A tyrosine on a helix, with charged residues on either side, marks the site where an antibody Fv is modelled against a 4-oxalocrotonate tautomerase-like domain-containing protein.

Target sequence: MPLMFLHYTEGAFTKSALDSVAQRLMYDSEELEKIPATPFNLSTNWIYTHEYPTSAMYHSGRTGGGRHFITLEINVITGGYSATTKTEFIKRATDAIAEFGKLPEGEPRRVYVVMREVAEANWGFDGKTINLEELRGSTDESIKPL

Starting Fv: VH: QVQLQESGPGLVKPSETLSLTCTVSGGAVGDVNYLWGWIRQPPGKGLEWIGSIIGTRITFYNPSLKSRVTISVDTSKNQFSLKMNSMTAADTAVYYCARGSALKGDGGGGGPHGGFDYWGQGTLVTVSS VL: QSALTQPPSVSGAPGQRVAISCTGSSANIGDDYYVHWYQQLPRTAPKLLIYGNDERPSGVPDRFSGSQSGTSASLVITGLQPEDEADYFCQSVDKLFLFSVFGTGTKVTVL

The predicted pose of the binder on its target:
Amino acid sequence: MPLMFLHYTEGAFTKSALDSVAQRLMYDSEELEKIPATPFNLSTNWIYTHEYPTSAMYHSGRTGGGRHFITLEINVITGGYSATTKTEFIKRATDAIAEFGKLPEGEPRRVYVVMREVAEANWGFDGKTINLEELRGSTDESIKPL
Amino acid sequence: QVQLQESGPGLVKPSETLSLTCTVSGGAVGDVNYLWGWIRQPPGKGLEWIGSIIGTRITFYNPSLKSRVTISVDTSKNQFSLKMNSMTAADTAVYYCARGSALKGDGGGGGPHGGFDYWGQGTLVTVSS
Amino acid sequence: QSALTQPPSVSGAPGQRVAISCTGSSANIGDDYYVHWYQQLPRTAPKLLIYGNDERPSGVPDRFSGSQSGTSASLVITGLQPEDEADYFCQSVDKLFLFSVFGTGTKVTVL
Repeated sequence: MPLMFLHYTEGAFTKSALDSVAQRLMYDSEELEKIPATPFNLSTNWIYTHEYPTSAMYHSGRTGGGRHFITLEINVITGGYSATTKTEFIKRATDAIAEFGKLPEGEPRRVYVVMREVAEANWGFDGKTINLEELRGSTDESIKPL
Repeated sequence: QVQLQESGPGLVKPSETLSLTCTVSGGAVGDVNYLWGWIRQPPGKGLEWIGSIIGTRITFYNPSLKSRVTISVDTSKNQFSLKMNSMTAADTAVYYCARGSALKGDGGGGGPHGGFDYWGQGTLVTVSS
Repeated sequence: QSALTQPPSVSGAPGQRVAISCTGSSANIGDDYYVHWYQQLPRTAPKLLIYGNDERPSGVPDRFSGSQSGTSASLVITGLQPEDEADYFCQSVDKLFLFSVFGTGTKVTVL
């Protein structure tokens, strides 16, 4: 169910690398959230990508940081991830971004993973607020994916 | 390099539950980069996909078998298992475990595509009274 | 879920070209699916021969090729050799949810 936004500068990923990173982020986030992996539930995992011109990225107040500055924003349901699960997701997401973005070895990986908890009452889908307990009980695999 | 080995009983009585285990070396079963599957083949007949697992809990099952099948993972032993309830003579088959491969490089998606690139040797399970 | 339809057998002389069809419906093969092919020698496990419709794993000769169009896929063997005598199975896999169905199988006989 997580809702994700991946921000990067032009040249950070090929299309194929983006496809790879998107699939990894989907499977890792769903594995750690522990909602039943029905076709419908998996289809509620969304990632938007946003490519910036290199001149639009500032680092220490200056442009020219290159293509290796990447930020993932992820919204999760409050109570869906524990502190341990968040730590594990941050590690796995950073590893995937570094692998497919071909980030330089031997230096800090320039990746932010920013996780936001969103209360059930603040998260709407199809005009209704979501319910984590209901999602964790949703095992009907016949429900058509989006 | 990756090796898979099925283990379990060769004979099961009608109405009983089949329990098979696949032991994996050369790869991590809980790694979401790979798909771990069970496929069966009745003697002299074709292949039938039973189900697969990604990670430790993302499961996909053949709809015709779903009501009696459970696939699970034990990461500490690097194993995944098949349980199939209510066995009948029609379930007599060679049972294979297999790993699904990801496409390499920039030419495909990053996750498993359901093509099984490594297989166990298979184990015959006979359902007989 | 119905198996994909393959011819029960095809045959050819050494050096010839054979083709194996794999046919289904929009519910189990097409643009939302990958097609894979397997070779199964007698008393052995299947071996992945073609994946992702038309890609060859390392070690598979280039005389094997795959294609997919509409609700049908094809495996072509050129320069047929005696060791190609085997059973061949197609597999269709949903690109997103990885549900899978195998074809009925085709025995290739080398004359």

Nothing here is measured; all structures and outcomes are computed predictions. Numbering runs sequentially along each chain, not by an antibody scheme.

At the start, heavy-chain V32, I54 and I58 gather around that tyrosine, target Y27. Heavy-chain N33 hydrogen-bonds to target R24, and heavy-chain T56 and R57 to target E31. Each variant is made from, and compared with, the best design so far, called the parent.

## Variant 1

Is the heavy-chain K104G variant a poorer binder than the parent?

Result: No, it is predicted to bind better. The CDR-H3 lysine has no lasting target contact, whereas glycine makes a backbone hydrogen bond to target Q23. Heavy-chain D106 gains another to target D19. Glycine's flexibility may let the loop settle against the helix. K104G is carried forward.

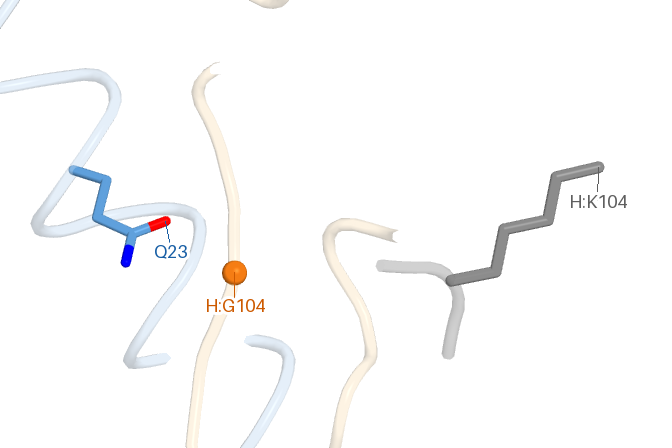
Heavy-chain K104G beside target Q23, with the old side chain gray, the new residue orange and the target blue. Only one of the repeated predictions is pictured each time, with dashes for its possible hydrogen bonds; the text goes by what most predictions agree on, which may be fewer bonds.

## Variant 2

In which direction do heavy-chain G55A, A102R and G104V push binding?

Result: Steeply downward, in the prediction. In the parent, heavy-chain G55 grazes target E31, while heavy-chain A102 lies against target Y27 and, like G104, makes a backbone hydrogen bond to the helix. Enlarging all three may crowd the interface, but the variant cannot be placed reliably, so the cause is uncertain.

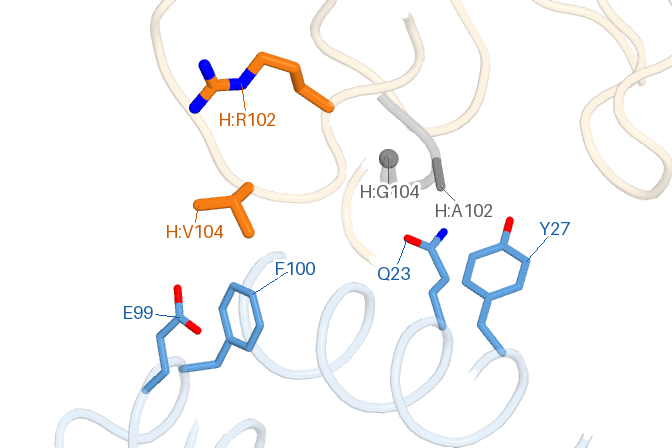
Heavy-chain G104V and A102R, overlaid on the parent's pose near target Q23, Y27 and F100.

## Variant 3

Would heavy-chain I54M, G55H and I58M likely compromise the hold on the target?

Result: Yes, the predicted hold is far weaker. The parent's two CDR-H2 isoleucines rest on target Y27, with I58 also reaching target E31 and A37. No dependable pose emerges for the variant. Flexible methionines may fit less snugly, or histidine may lack room beside target E31.

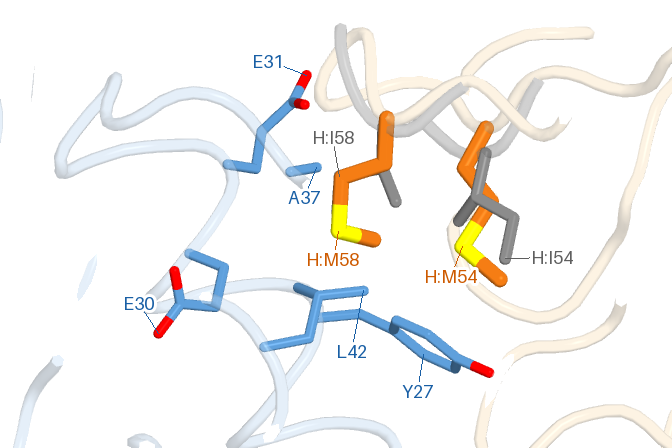
Heavy-chain I58M and I54M, overlaid on the parent's pose near target Y27, E31 and A37.

## Variant 4

Do heavy-chain G30R and G115A reduce affinity for the target?

Result: Yes, predicted affinity falls sharply. Neither position, in CDR-H1 and CDR-H3 respectively, holds a target contact before or after. Heavy-chain R57 loses its hydrogen bond to the backbone of target K34, hinting at an indirect effect, but the contacts do not explain so large a drop.

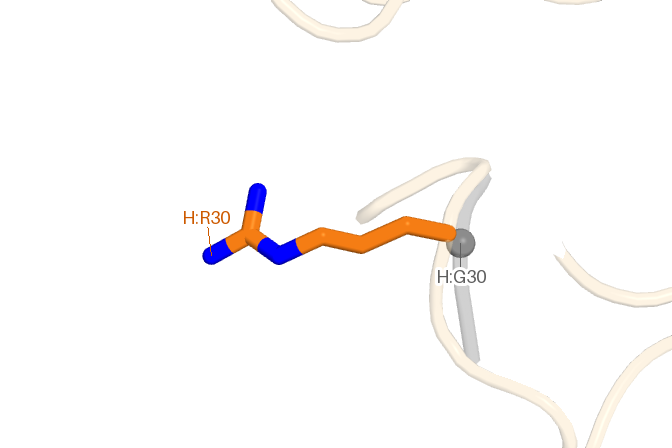
Heavy-chain G30R, with no target residue near enough to draw.

## Variant 5

How does heavy-chain R57E affect the thermodynamic favourability of binding?

Result: It is computed to go down. Glutamate forms a salt bridge with target K34 and still leans on target E31, but gives up arginine's backbone-mediated hydrogen bonds to both. Heavy-chain D106 also loses its bond to target D19. The new charge pair apparently cannot repay those losses.

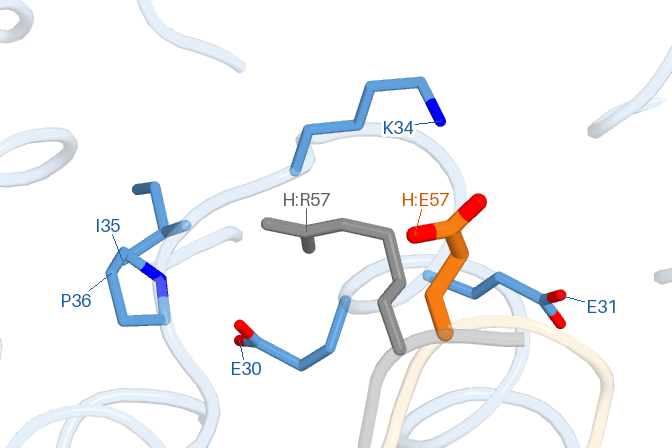
Heavy-chain R57E near target E31, K34 and I35.

## Variant 6

Is the heavy-chain I54W variant a poorer binder than the parent?

Result: Yes, it is predicted to be far poorer. Isoleucine sits against target Y27, whereas tryptophan leaves the complex without a trustworthy arrangement. Aromatic rings can stack well, but they need space, and this one is probably too bulky.

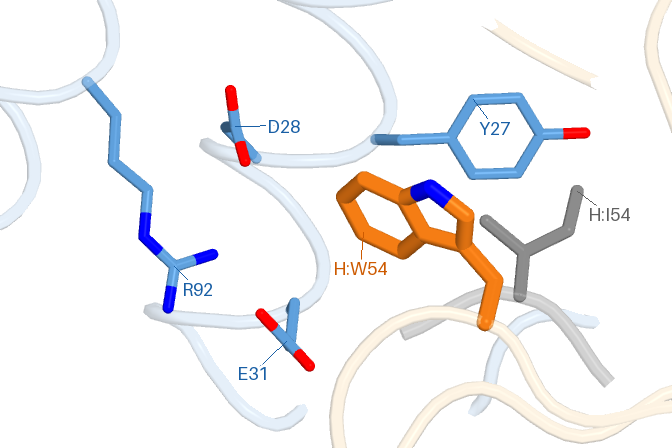
Heavy-chain I54W with target Y27, D28, E31 and R92.

## Variant 7

In which direction do heavy-chain H113L and light-chain Y33H and E55K push binding?

Result: Upward, as modelled. The CDR-H3 histidine skims target Q23 and Y27, and leucine skims only Q23. Neither light-chain position engages the target steadily. Elsewhere, heavy-chain V32 gains packing against target R24, while heavy-chain D106 loses its bond to target D19. These shifts do not clearly explain the gain. All three mutations are carried forward.

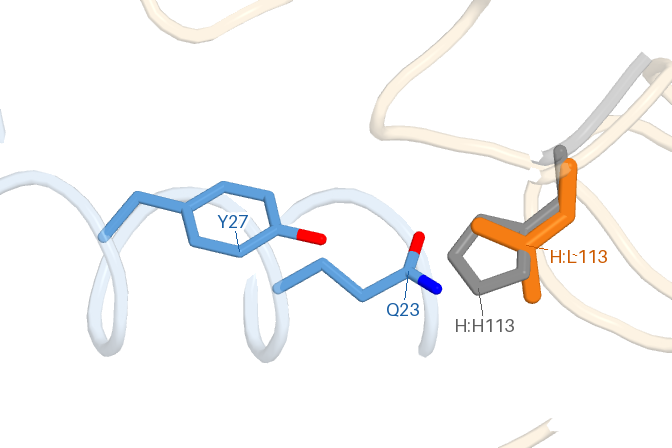
Heavy-chain H113L beside target Q23 and Y27.

## Variant 8

Would heavy-chain G115A and light-chain F99T likely compromise the hold on the target?

Result: Unlikely; the hold is predicted to tighten. Threonine in CDR-L3 gives up phenylalanine's contact with target P39, and light-chain F97 loses its packing against target P39 and S43. Heavy-chain position 115 still has no steady partner, so the contacts leave the gain unexplained. Both mutations are kept. Since G115A is tolerated here, G30R becomes the likelier problem in variant 4.

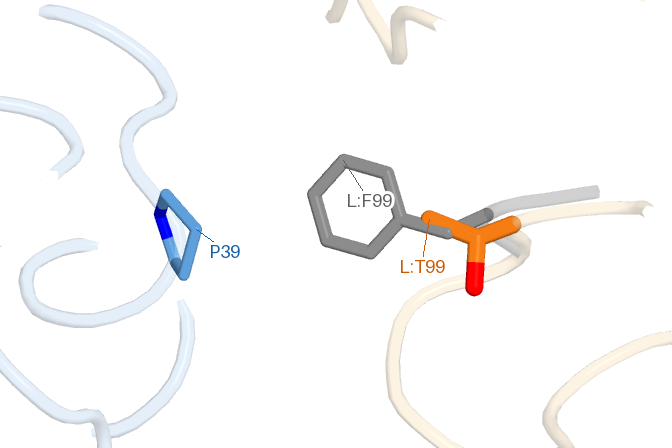
Light-chain F99T beside target P39.

## Variant 9

Does heavy-chain N33T reduce affinity for the target?

Result: Yes, computed affinity decreases. Threonine still lies against target R24 but lacks asparagine's hydrogen bond to it. An amide oxygen is a good acceptor for arginine, and the shorter threonine may not reach. Added packing elsewhere does not appear to compensate.

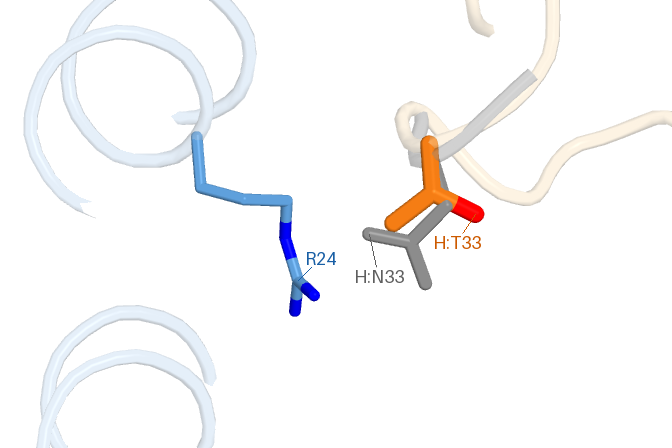
Heavy-chain N33T beside target R24.

## Variant 10

How do heavy-chain N33D and T56K affect the thermodynamic favourability of binding?

Result: It is predicted to drop steeply. Aspartate turns the hydrogen bond with target R24 into a salt bridge. Lysine keeps the backbone bond to target E31 but loses threonine's side-chain bond, and heavy-chain R57 loses its bond to target K34. Both new charges look complementary, yet the disturbed CDR-H2 network may matter more. Neither mutation is tested alone.

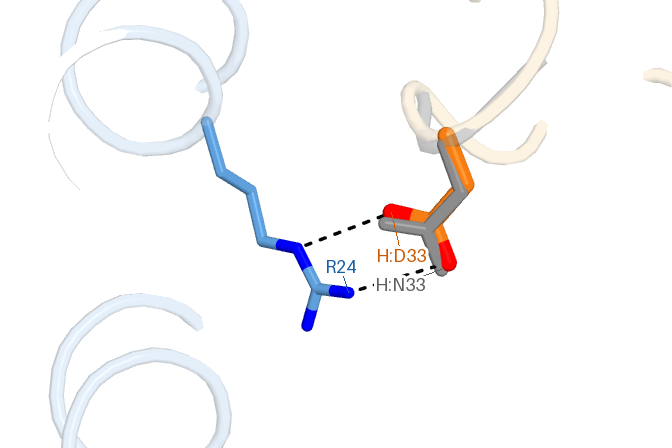
Heavy-chain N33D beside target R24.

## Variant 11

Is the variant with heavy-chain G105E and light-chain L98Y a poorer binder than the parent?

Result: Yes, it is modelled as much poorer. Glycine brushes target D19, while glutamate finds no steady partner. Leucine brushes target Y27, and tyrosine adds only a faint touch on target M26. Repulsion from target D19 or reduced CDR-H3 flexibility could contribute, but these slight contacts settle little.

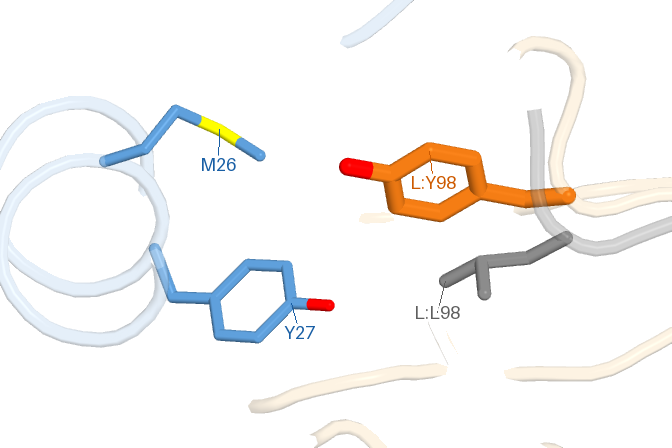
Light-chain L98Y beside target M26 and Y27.

## Variant 12

In which direction do heavy-chain G55K, R57E and G105R push binding?

Result: Far downward, by prediction, with no credible pose to inspect. R57E, already unfavourable alone, removes the arginine that bonds to target E31 and K34. Long side chains replacing the glycines near target E31 and D19 may add crowding, despite offering opposite charges.

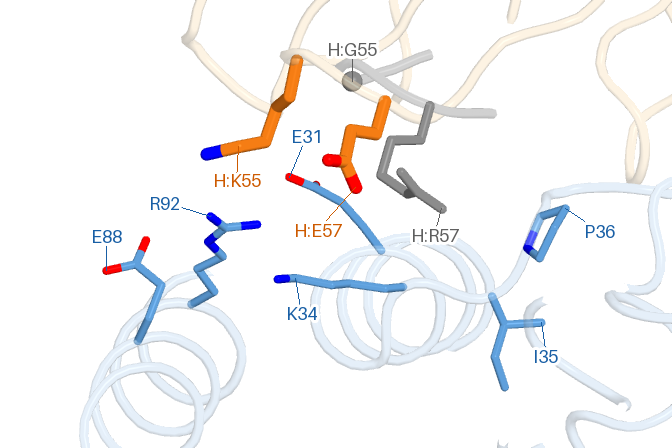
Heavy-chain R57E and G55K, overlaid on the parent's pose near target E31, K34 and R92.

## Variant 13

Would heavy-chain N33G, G104L and L113H likely compromise the hold on the target?

Result: Yes, the modelled hold loosens. Glycine loses asparagine's hydrogen bond to target R24, and leucine at 104 trades a backbone bond to target Q23 for packing. The restored histidine remains at the fringe. Heavy-chain A102 also loses its backbone bond to target Y27, suggesting that extra packing is a poor substitute for these hydrogen bonds.

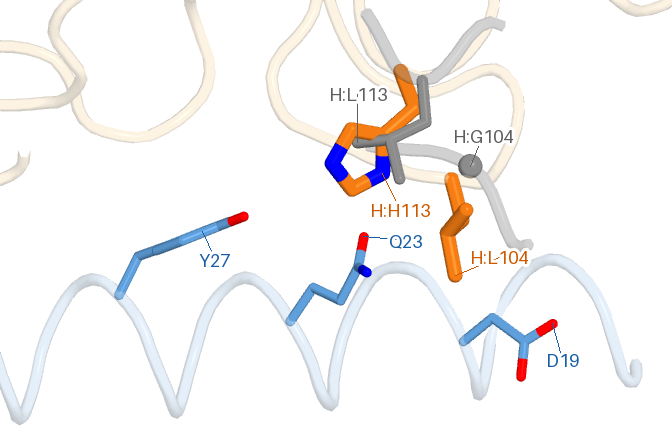
Heavy-chain G104L and L113H near target D19, Q23 and Y27.

## Variant 14

Does heavy-chain R57D reduce affinity for the target?

Result: Yes, predicted affinity decreases greatly. Arginine's bonds to target E31 and K34 disappear, aspartate puts a negative charge close to E31, and the pose shifts. Unlike the longer glutamate in variant 5, it makes no salt bridge with target K34, which may explain the heavier penalty.

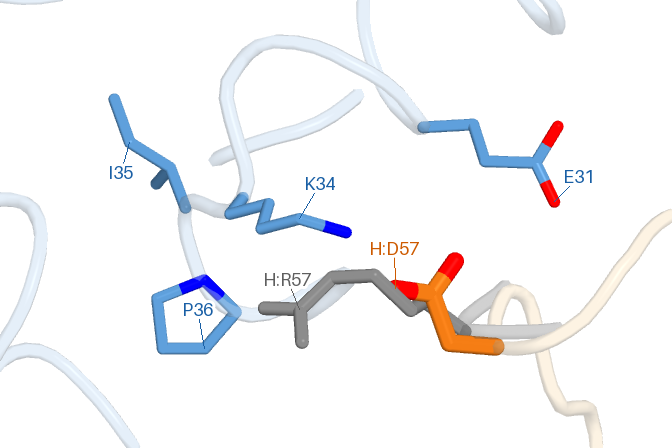
Heavy-chain R57D near target E31, K34 and I35.

## Variant 15

How do heavy-chain N33Y and G104L, with light-chain F97Q, affect the thermodynamic favourability of binding?

Result: It is computed to fall a long way. Tyrosine rests on target R24 without asparagine's hydrogen bond, and glutamine retains little of phenylalanine's contact with target P145. Leucine keeps the backbone bond to target Q23 and adds packing. However, heavy-chain A102 loses its bond to target Y27, and heavy-chain L103 its contact with target F100. Both G104L variants lose that Y27 bond, so leucine may distort the loop.

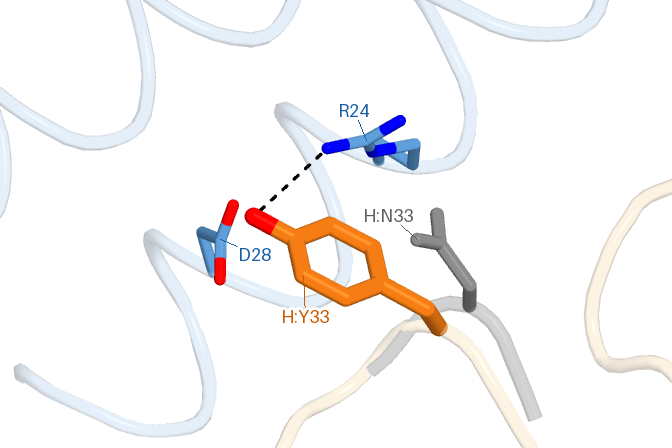
Heavy-chain N33Y beside target R24 and D28.

## Variant 16

Is the variant with heavy-chain T56H and I58S a poorer binder than the parent?

Result: Yes, it is expected to be far poorer. In the parent, threonine hydrogen-bonds to target E31 and isoleucine lies against target Y27 and A37. The variant's placement is too uncertain to read, but it plausibly loses both a polar anchor and a hydrophobic support.

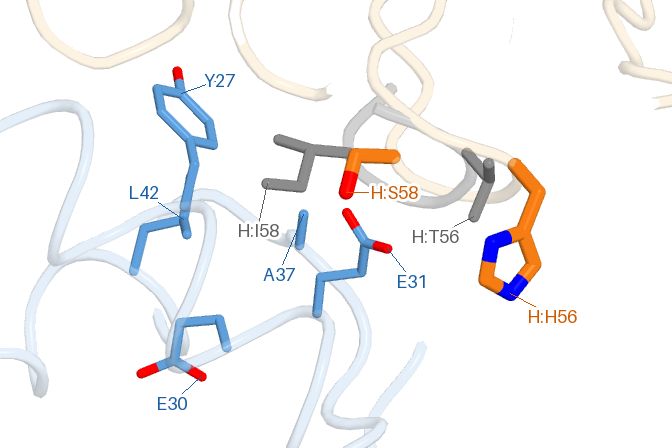
Heavy-chain I58S and T56H with target Y27, E31 and A37.

## Variant 17

In which direction do heavy-chain L103F and L113I push binding?

Result: Strongly downward, as modelled. Leucine at 103 nestles against target R24 and F100, whereas phenylalanine meets target Q23 instead. Heavy-chain V32 and N33 also lose their packing against R24. Heavy-chain position 113 keeps its faint contacts, so the ring is the likelier cause, though it is not tested alone.

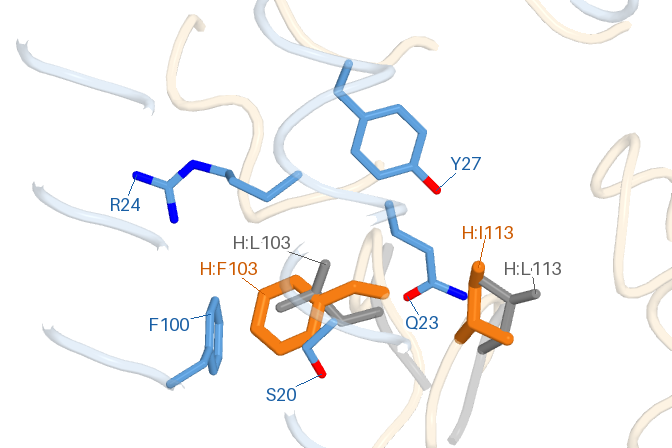
Heavy-chain L103F and L113I near target Q23, R24, Y27 and F100.

## What the target wants

The best design is variant 8, predicted to bind far better than the start. It carries heavy-chain K104G, H113L and G115A and light-chain Y33H, E55K and F99T. Only K104G is shown to help on its own.

Final Fv: VH: QVQLQESGPGLVKPSETLSLTCTVSGGAVGDVNYLWGWIRQPPGKGLEWIGSIIGTRITFYNPSLKSRVTISVDTSKNQFSLKMNSMTAADTAVYYCARGSALGGDGGGGGPLGAFDYWGQGTLVTVSS VL: QSALTQPPSVSGAPGQRVAISCTGSSANIGDDHYVHWYQQLPRTAPKLLIYGNDKRPSGVPDRFSGSQSGTSASLVITGLQPEDEADYFCQSVDKLFLTSVFGTGTKVTVL

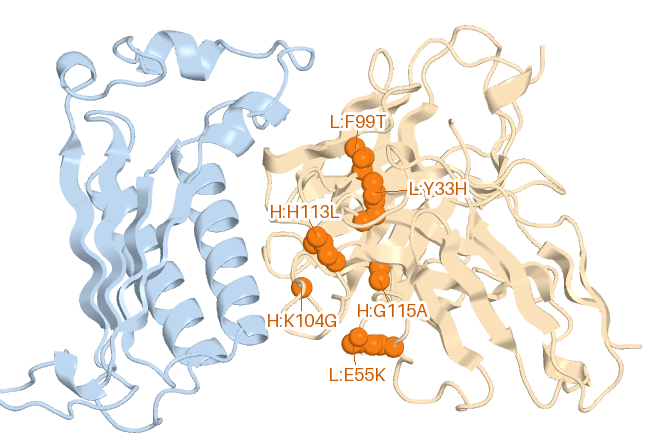
The final complex, with the target pale blue, the binder pale orange and side chains that differ from the start as orange spheres.

The predictions favor compact hydrophobic side chains around target Y27, supplied by heavy-chain V32, I54, I58 and A102, with heavy-chain L103 against target R24 and F100. Around this core they favor well-placed hydrogen bonds: heavy-chain N33 to target R24, heavy-chain T56 to target E31, and heavy-chain R57 to target E31 and K34. Glycine suits heavy-chain position 104, in a stretch of CDR-H3 that makes backbone bonds to target Q23 and D19. Heavy-chain F60 and K66 and light-chain F97 complete the interface at target L42, E141 and P145 respectively, though none is varied alone.

On the heavy chain, the predictions argue against tryptophan at 54, acidic residues at 57 and losing the hydrogen bond at 33. Less directly, because those mutations come in groups, they also discourage added bulk at 55 and at 102 to 105. Preserving close fit and existing hydrogen bonds appears to count for more here than adding a salt bridge or a larger side chain.